Target, an XRE family transcriptional regulator from Burkholderiales: MREKRRATTLTRARAFGQRASDVRVDWFRLLDQLKDEGYSLYDVSFFTEIPKSTLIGYKNGSQPPYHQGLCLVQFWAEATGNGIADVPTVNQFSFMA

Starting nanobody, numbered sequentially along the chain: QVQLVESGGGLVQAGGSLRLSCTASGRTSSINSMAWFRQAPGKEREFLATVFLGSGREYYMDSVKGRFTISRDKGKNTVYLQMDSLKPEDTAVYYCTANVARGGKRKYWGQGTQVTVSS

Computed backbone of the complex, before any changes:
């Protein structure tokens, strides 16, 4: 479950000194961008069928299982007009940046 | 700016059908999704259905799923709400909306069209 590296968002980062495992979805920013587009967590819960309490957990650092993560990214892309490659990410080894 | 004009409302007998239309004009290429809402007298406005114009995905509230169908023309200028098996509880003003992603004003509303379902 943990391998963050979503295949479709995987970037070969060796040219930049990054490993593929260093990149993961920034769920807080993803949900915040949805809020900026006018989608409350209640709305996101409706569109993704993920309970609001669970979404609050993802906003606060819990990691979604693969299928819920895909649901969130897909909805985020639809709702914001972004492509999957634009998904917000975070480097989990930030002290090396 | 986006302008929305709804049409097709009216009086219909319970069990009947009605088709609403919504035509968008103005900066329509920036529209990301279109949706239908309704508001009955004394009630809060209620979301019904939406379609995302890029993916074509449609989403429905459970209260209308199976009875109402949102659809659109190619070119993204007109959306429809086909309403079947109408009940008196569906009596409301129906509003079309358009959402513009990343715009300063993100949601536009039509003036609404009255639907009245008699028993």
């Amino acid at each position: 479950m943990r391998e963050k590296r979503r295949a479709t968002t995987l970037t070969r980062a060796r040219a930049f000194g990054q490993r593929a495992s260093d990149v993961r979805v920034d769920w807080f920013r993803l949900l915040d961008q949805l809020k900026d587009e006018g989608y409350s967590l209640y709305d996101v819960s409706f569109f993704t069928e993920i309970p609001k309490s669970t979404l609050i957990g993802y906003k606060n650092g819990s990691q979604p299982p693969y299928h819920q993560g895909l649901c969130l990214v897909q909805f985020w892309a639809e709702a914001t007009g972004n492509g999957i490659a634009d998904v917000p990410t975070v480097n989990q080894f930030s002290f090396m940046a | 700016q986006v302008q929305l004009v709804e049409s097709g409302g009216g009086l219909v007998q319970a069990g009947g059908s009605l088709r609403l239309s919504c035509t968008a004009s103005g900066r329509t290429s920036s529209i990301n999704s279109m949706a239908w809402f309704r508001q009955a007298p004394g009630k809060e406005r209620e979301f019904l259905a939406t379609v995302f114009l890029g993916s074509g995905r449609e989403y429905y509230m459970d209260s209308v799923k199976g009875r109402f169908t949102i659809s659109r023309d190619k070119g993204k200028n007109t959306v429809y709400l086909q309403m079947d098996s109408l009940k008196p509880e569906d009596t409301a003003v129906y509003y079309c909306t358009a959402n513009v992603a990343r715009g300063g004003k993100r949601k536009y509303w039509g003036q609404g069209t009255q639907v009245t379902v008699s028993s």

All structures and binding outcomes here are computational predictions, and none has been measured.

Glycine in place of the binder's Tyr59, together with glutamate in place of Ala101, appears to impair predicted binding severely. In the starting design, Tyr59 in CDR2 lies against target Phe47 and hydrogen-bonds to target Glu78, while Ala101 in CDR3 rests on target Thr80. The mutant cannot be placed reliably on the target. Losing the ring or bringing an acid to an already acidic surface could each be responsible. The starting design remains the template.

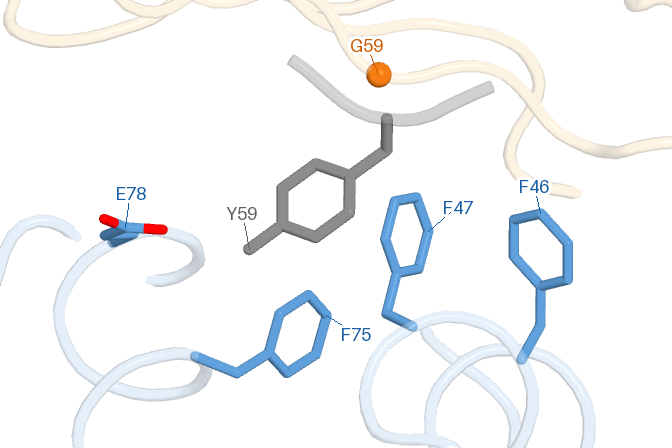
Glycine in place of Tyr59 near target Phe47 and Glu78, with the old side chain gray, the new residue orange and the target's residues blue. In every panel, a dashed line is a polar contact in that particular model; the discussion ignores those that don't recur across predictions.

Next comes proline in place of Ala101 with arginine in place of Gly104, both in CDR3. Predicted call: enhances binding. Proline sits on target Thr80 as alanine did, and position 104 makes no lasting contact either way. The gains are nearby: binder Arg102 hydrogen-bonds to the backbone of target Thr80, and binder Arg106 forms a salt bridge with target Glu37. Proline may stiffen the loop in a useful shape, though the two effects can't be separated. This mutant becomes the template.

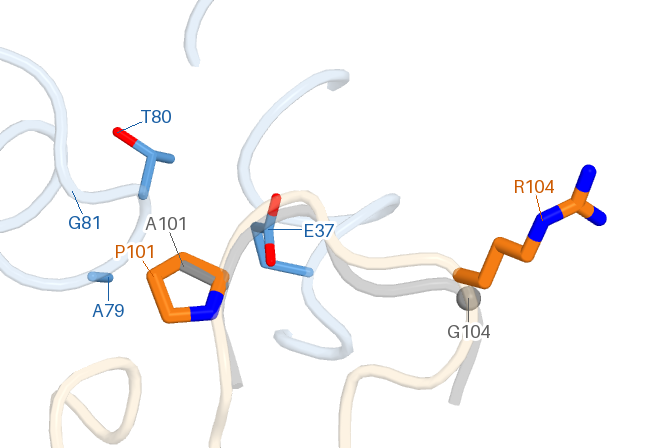
Proline in place of Ala101 and arginine in place of Gly104, with target Glu37 and Thr80.

Arginine in place of Gly54 plus lysine in place of Arg106 is probably indistinguishable from the template in modelled affinity. The new CDR2 arginine only grazes target Glu78 and Asn82, where glycine made no stable contact. Lysine stays against target Glu37 but gives up the salt bridge and a hydrogen bond to the target's Asp36 backbone. Neither mutation is kept.

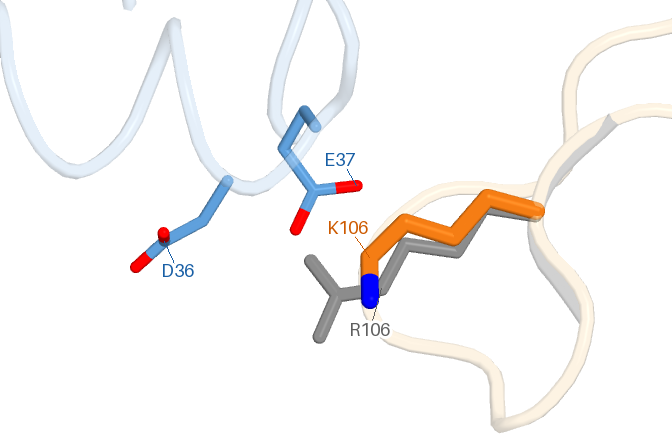
Lysine in place of Arg106, beside target Asp36 and Glu37.

With isoleucine in place of Phe52, predicted binding is far worse than the template's. This CDR2 ring nestles among target Phe47, Phe75, Glu78 and Ala79, a largely hydrophobic patch on the helices. With isoleucine, no convincing binding mode emerges. Hydrophobicity alone seems insufficient, perhaps because a smaller, branched side chain cannot cover the same surface as a flat ring. Phe52 stays.

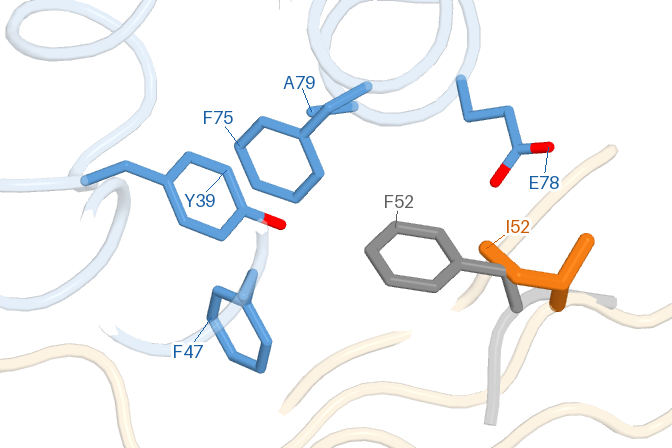
Isoleucine in place of Phe52, among target Phe47, Phe75, Glu78 and Ala79.

The mutant with asparagine in place of Ser55 is expected to bind about as well as the template. Both small polar side chains hydrogen-bond from CDR2 to target Glu78. Asparagine also leans on that residue, to no evident benefit, so serine is retained.

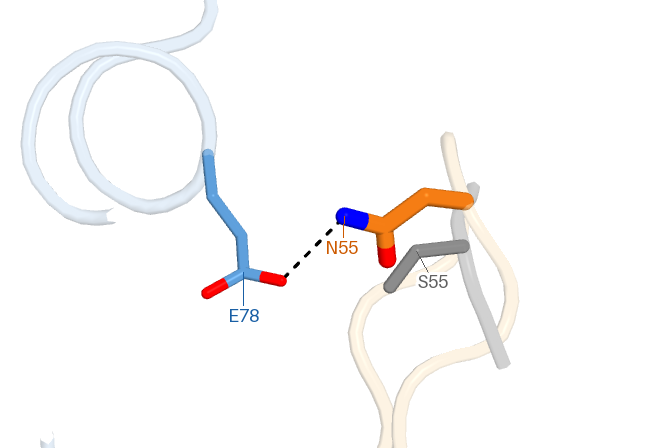
Asparagine in place of Ser55, next to target Glu78.

Histidine in place of Asn99 appears to improve computed binding. The CDR3 asparagine hydrogen-bonds to target Tyr39. Histidine turns instead to target Glu37, lying against it and hydrogen-bonding to both its side chain and its backbone. An imidazole offers polar nitrogens on a flat ring, which plausibly lets it do both jobs at once. His99 goes into the template.

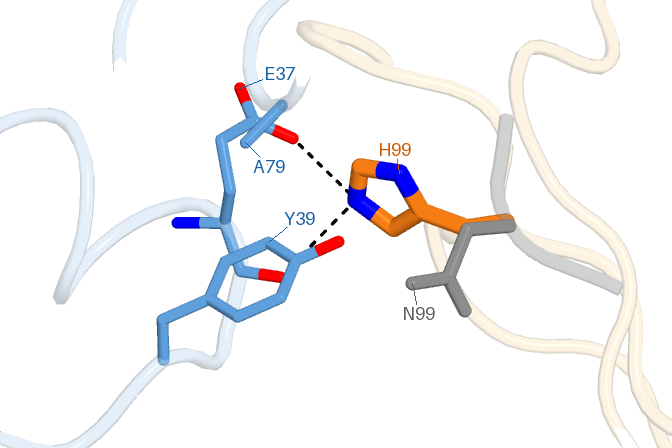
Histidine in place of Asn99, with target Glu37, Tyr39 and Ala79.

Now take glutamate in place of Arg102. Predicted call: greatly reduces binding. Arg102 hydrogen-bonds to target Asn82 and the backbone of target Thr80 and Gly81, while its own backbone bonds to target Glu37. Glutamate holds none of these, and binder Arg106 also loses its bond to the target's Asp36 backbone. A carboxylate cannot donate hydrogen bonds to carbonyls and is probably repelled by the nearby acids. The mutation is dropped.

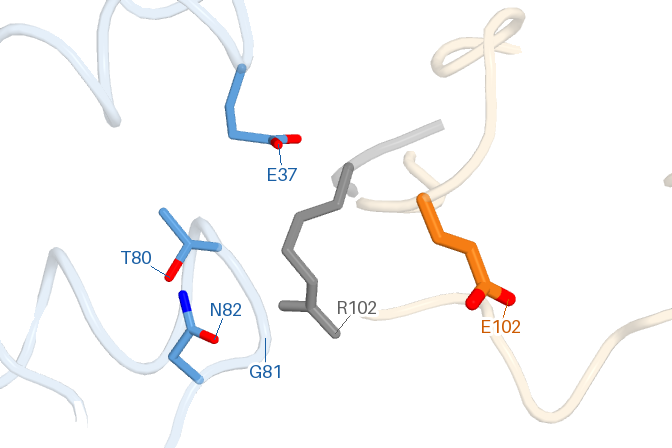
Glutamate in place of Arg102, with target Glu37, Thr80, Gly81 and Asn82.

Flagging threonine in place of Val100, tryptophan in place of Arg102 and tyrosine in place of Arg106: predicted to be much looser than the template. Val100 only brushes target Glu37, but the arginines tie CDR3 to target Asp36, Glu37 and the stretch from Thr80 to Asn82. The mutant has no trustworthy docked structure. Removing both positive charges is a reasonable suspect, though no mutation is isolated. The template stands.

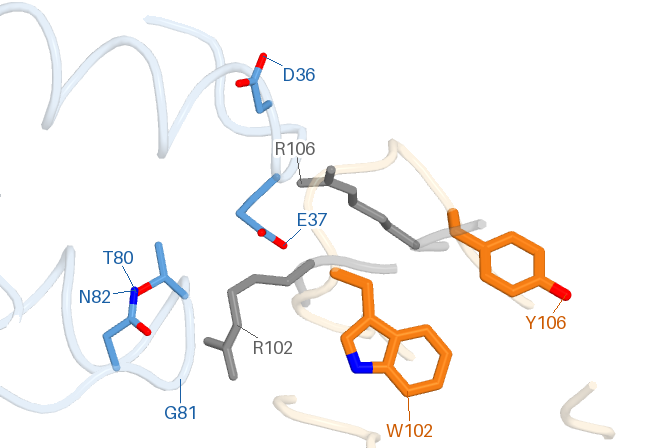
Tryptophan in place of Arg102 and tyrosine in place of Arg106, with target Asp36, Glu37, Thr80 and Asn82.

With tyrosine in place of Arg102, modelled binding is on par with the template's. Tyrosine keeps the main-chain hydrogen bond to target Glu37 and the bond to target Asn82, while those to the target's Thr80 and Gly81 backbone disappear. Those lost bonds, and the positive charge itself, therefore look dispensable here. Arginine stays.

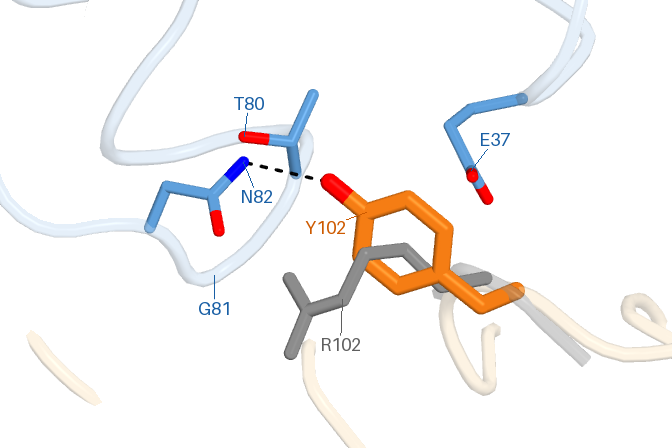
Tyrosine in place of Arg102, with target Glu37, Thr80, Gly81 and Asn82.

The mutant carrying only lysine in place of Arg106 is predicted to bind about as well as the template. Lysine still reaches the backbone of target Asp36 and lies along target Glu37, although the salt bridge goes. Either long, positive side chain seems to serve, and the template keeps arginine.

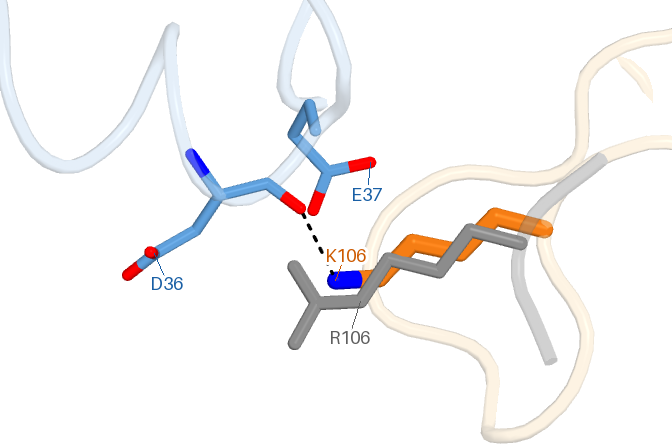
Lysine in place of Arg106, with target Asp36 and Glu37.

Lysine in place of Pro101 appears to impair predicted binding badly. Proline sits firmly on target Thr80, whereas lysine only skims target Glu37, Thr80 and Gly81. Binder His99 and Arg102 lose hydrogen bonds to Glu37, and Arg102 also lets go of the Gly81 backbone. New CDR2 contacts with target Glu78 don't compensate. This fits the idea that proline holds its neighbours in position, and it is retained.

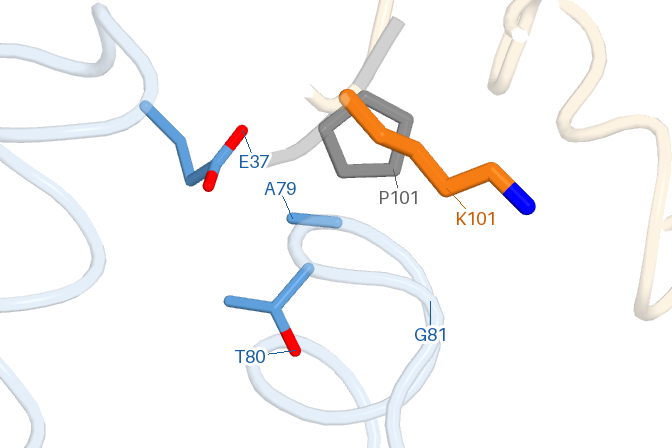
Lysine in place of Pro101, near target Glu37, Thr80 and Gly81.

For threonine in place of His99, the predicted call is sharply reduced binding. Histidine's packing and hydrogen bonds at target Glu37 vanish, and threonine finds no lasting partner. It is probably too short to reach, which would also fit histidine's advantage over the smaller asparagine. His99 stays.

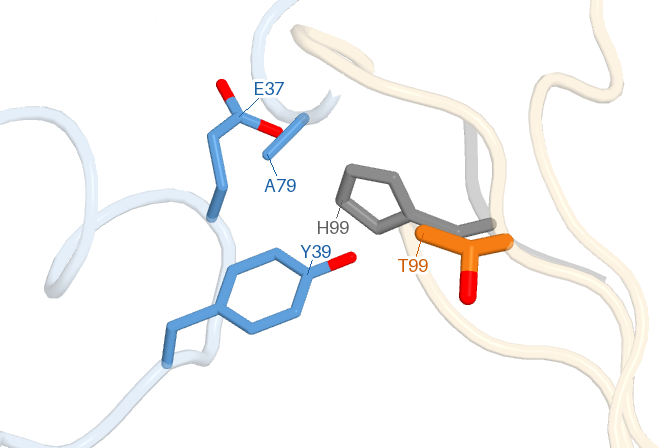
Threonine in place of His99, with target Glu37, Tyr39 and Ala79.

Flagging tyrosine in place of Phe52, lysine in place of Arg57 and arginine in place of Tyr59: expected to be far looser than the template. In the template's CDR2, Phe52 touches target Phe47 and Glu78, Arg57 forms a salt bridge with that glutamate, and Tyr59 covers target Phe46 and Phe47. The mutant settles into no dependable arrangement. Trading a ring for a charge beside those phenylalanines may be costly, but any of the mutations could contribute. None is carried forward.

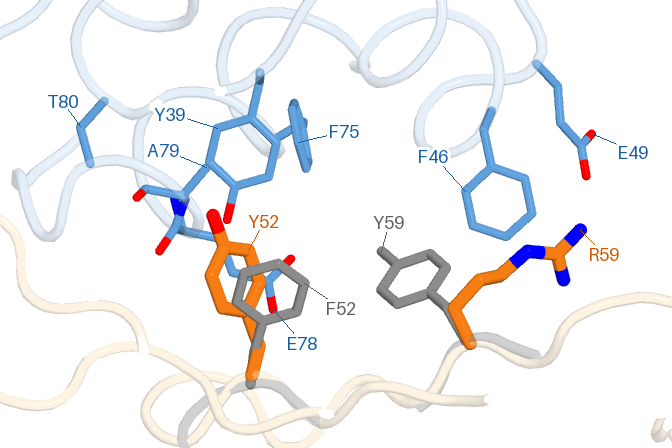
Tyrosine in place of Phe52 and arginine in place of Tyr59, laid onto the earlier design's pose near target Tyr39, Phe46 and Glu78.

With glutamate in place of Pro101, computed binding is far worse than the template's. Proline's seat on target Thr80 gives way to a complex too uncertain to read. Since lysine also does poorly here, losing proline's shape is a simpler explanation than charge alone. The template is unchanged.

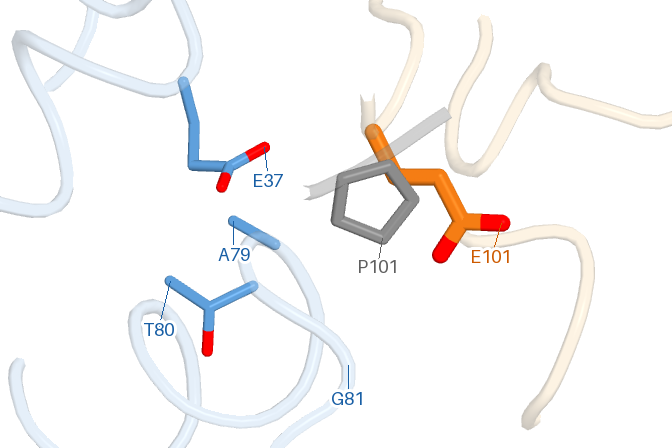
Glutamate in place of Pro101, near target Glu37, Thr80 and Gly81.

The mutant with aspartate in place of Asn32, lysine in place of Arg102 and threonine in place of Arg106 is predicted to bind less avidly than the template. Asn32 in CDR1 hydrogen-bonds to the backbone of target Glu78 and Ala79, while aspartate, lacking the amide donor, hardly meets them. Lys102 keeps the same bonds that tyrosine did. Thr106 loses the bond to target Asp36 and the salt bridge, and only grazes target Glu37. That points tentatively to positions 32 and 106. The mutant is set aside.

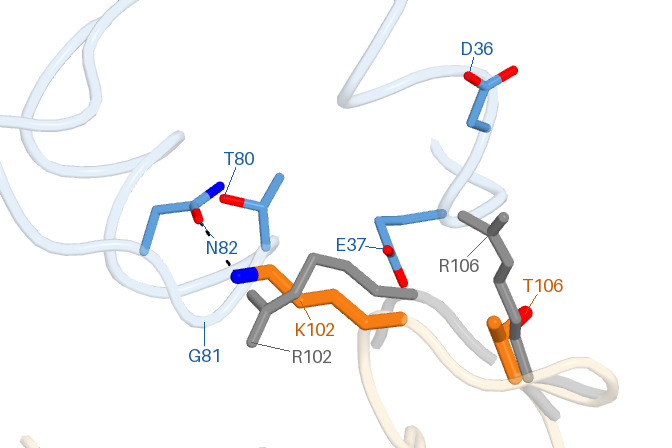
Lysine in place of Arg102 and threonine in place of Arg106, with target Asp36, Glu37, Thr80 and Asn82.

Tyrosine in place of Phe52, arginine in place of Gly54 and tyrosine in place of Lys107 together appear to improve predicted binding. Tyr52 keeps a ring against target Glu78, also meets Ala79, and adds a hydrogen bond to target Tyr39. The other two positions previously had no stable partner. Now Arg54 bonds to the backbone of target Ala77 and Asn82, and Tyr107 in CDR3 lies on target Glu37 and bonds to its backbone.

Elsewhere, binder Arg57 and Tyr59 gain contacts with target Glu78, Tyr59 leaves target Phe46, and binder His99 and Arg102 shed some bonds to the target's backbone. No single mutation can take the credit, and Tyr52 and Arg54 have each appeared in combinations that brought no gain. All three enter the template.

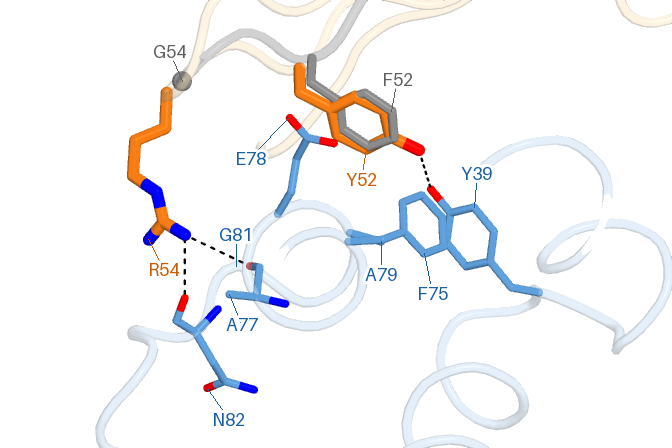
Tyrosine in place of Phe52 and arginine in place of Gly54, with target Tyr39, Ala77, Glu78 and Asn82.

Consider aspartate in place of Tyr52, alanine in place of Pro101 and histidine in place of Tyr107. Predicted call: greatly reduces binding. This removes the ring on target Glu78 and Ala79, the proline on target Thr80 and the tyrosine on target Glu37, and no credible complex results. A short acid beside Glu78 looks especially unsuitable, though the blame can't be divided. The template stands.

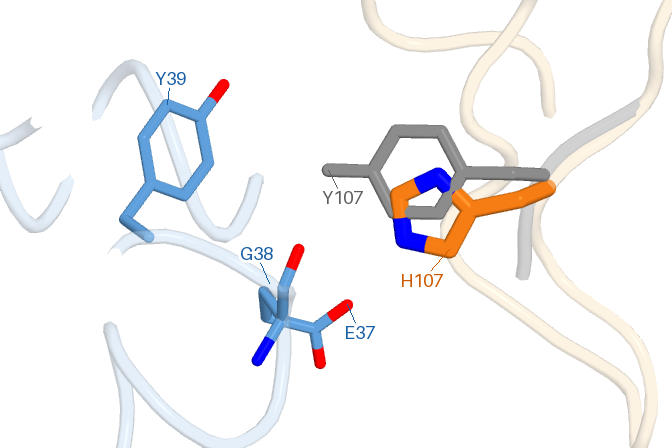
Histidine in place of Tyr107, laid onto the earlier design's pose beside target Glu37, Gly38 and Tyr39.

Flagging asparagine in place of Arg54, glycine in place of Val100 and aspartate in place of Arg102: modelled as much looser than the template. Both arginines hydrogen-bond around target Asn82, while Val100 has only a glancing contact with target Glu37. The mutant's position on the target is unresolved. Aspartate at 102 echoes the earlier glutamate, and glycine could loosen CDR3, but these remain inferences. None is kept.

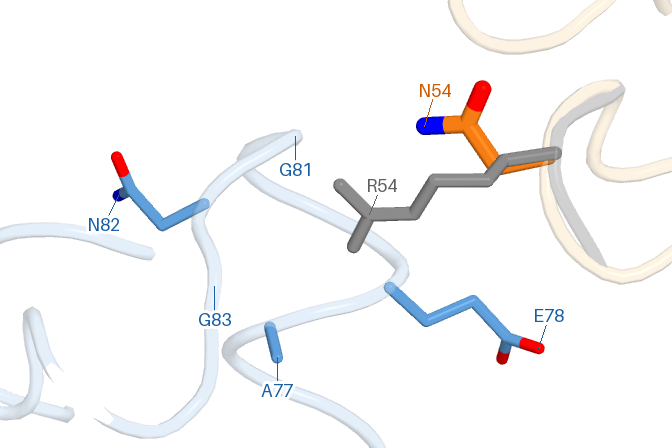
Asparagine in place of Arg54, laid onto the earlier design's pose near target Ala77, Glu78 and Asn82.

The best design overall carries Tyr52, Arg54, His99, Pro101, Arg104 and Tyr107. It is predicted to bind far better than the starting nanobody, with a confidently modelled interface.

Its sequence: QVQLVESGGGLVQAGGSLRLSCTASGRTSSINSMAWFRQAPGKEREFLATVYLRSGREYYMDSVKGRFTISRDKGKNTVYLQMDSLKPEDTAVYYCTAHVPRGRKRYYWGQGTQVTVSS

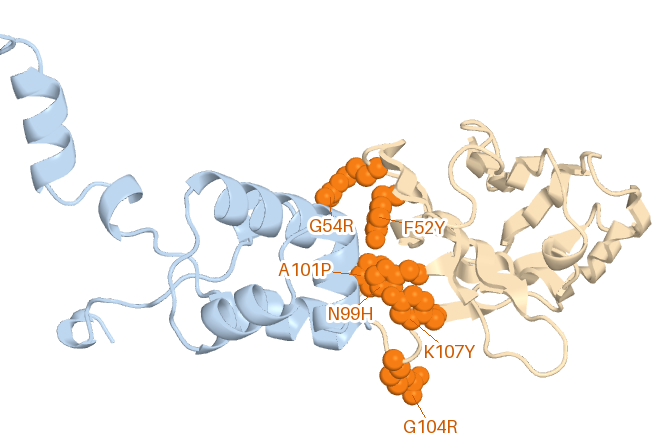
The whole final complex, with the target pale blue, the binder pale orange and the side chains that differ from the start as orange spheres.

The predictions favor a binder that covers the target's hydrophobic helical patch with rings and offers hydrogen-bond donors to its acids and exposed backbone. In CDR2, that means an aromatic at 52 and probably tyrosine at 59, with serine or asparagine at 55 facing target Glu78. Binder Asn32 and Arg54 reach the neighbouring target backbone, though both were only changed in combinations. The binder's Phe47 and Met61 rest on target Phe46, and its Thr50 on target Phe47, but these positions are untested.

In CDR3, the predictions favor histidine at 99 against target Glu37, proline at 101 on target Thr80, and arginine or lysine at 106 beside target Asp36 and Glu37. Tyrosine at 107 joins them as part of a favorable combination. Position 102 accepts arginine or tyrosine, both of which keep the bonds to target Glu37 and Asn82.

The predictions disfavor an acid at 102, lysine or glutamate at 101, threonine at 99 and isoleucine at 52. More broadly, every mutant that adds a negative charge to this interface is predicted to bind worse, which is consistent with a site built around target Glu37 and Glu78.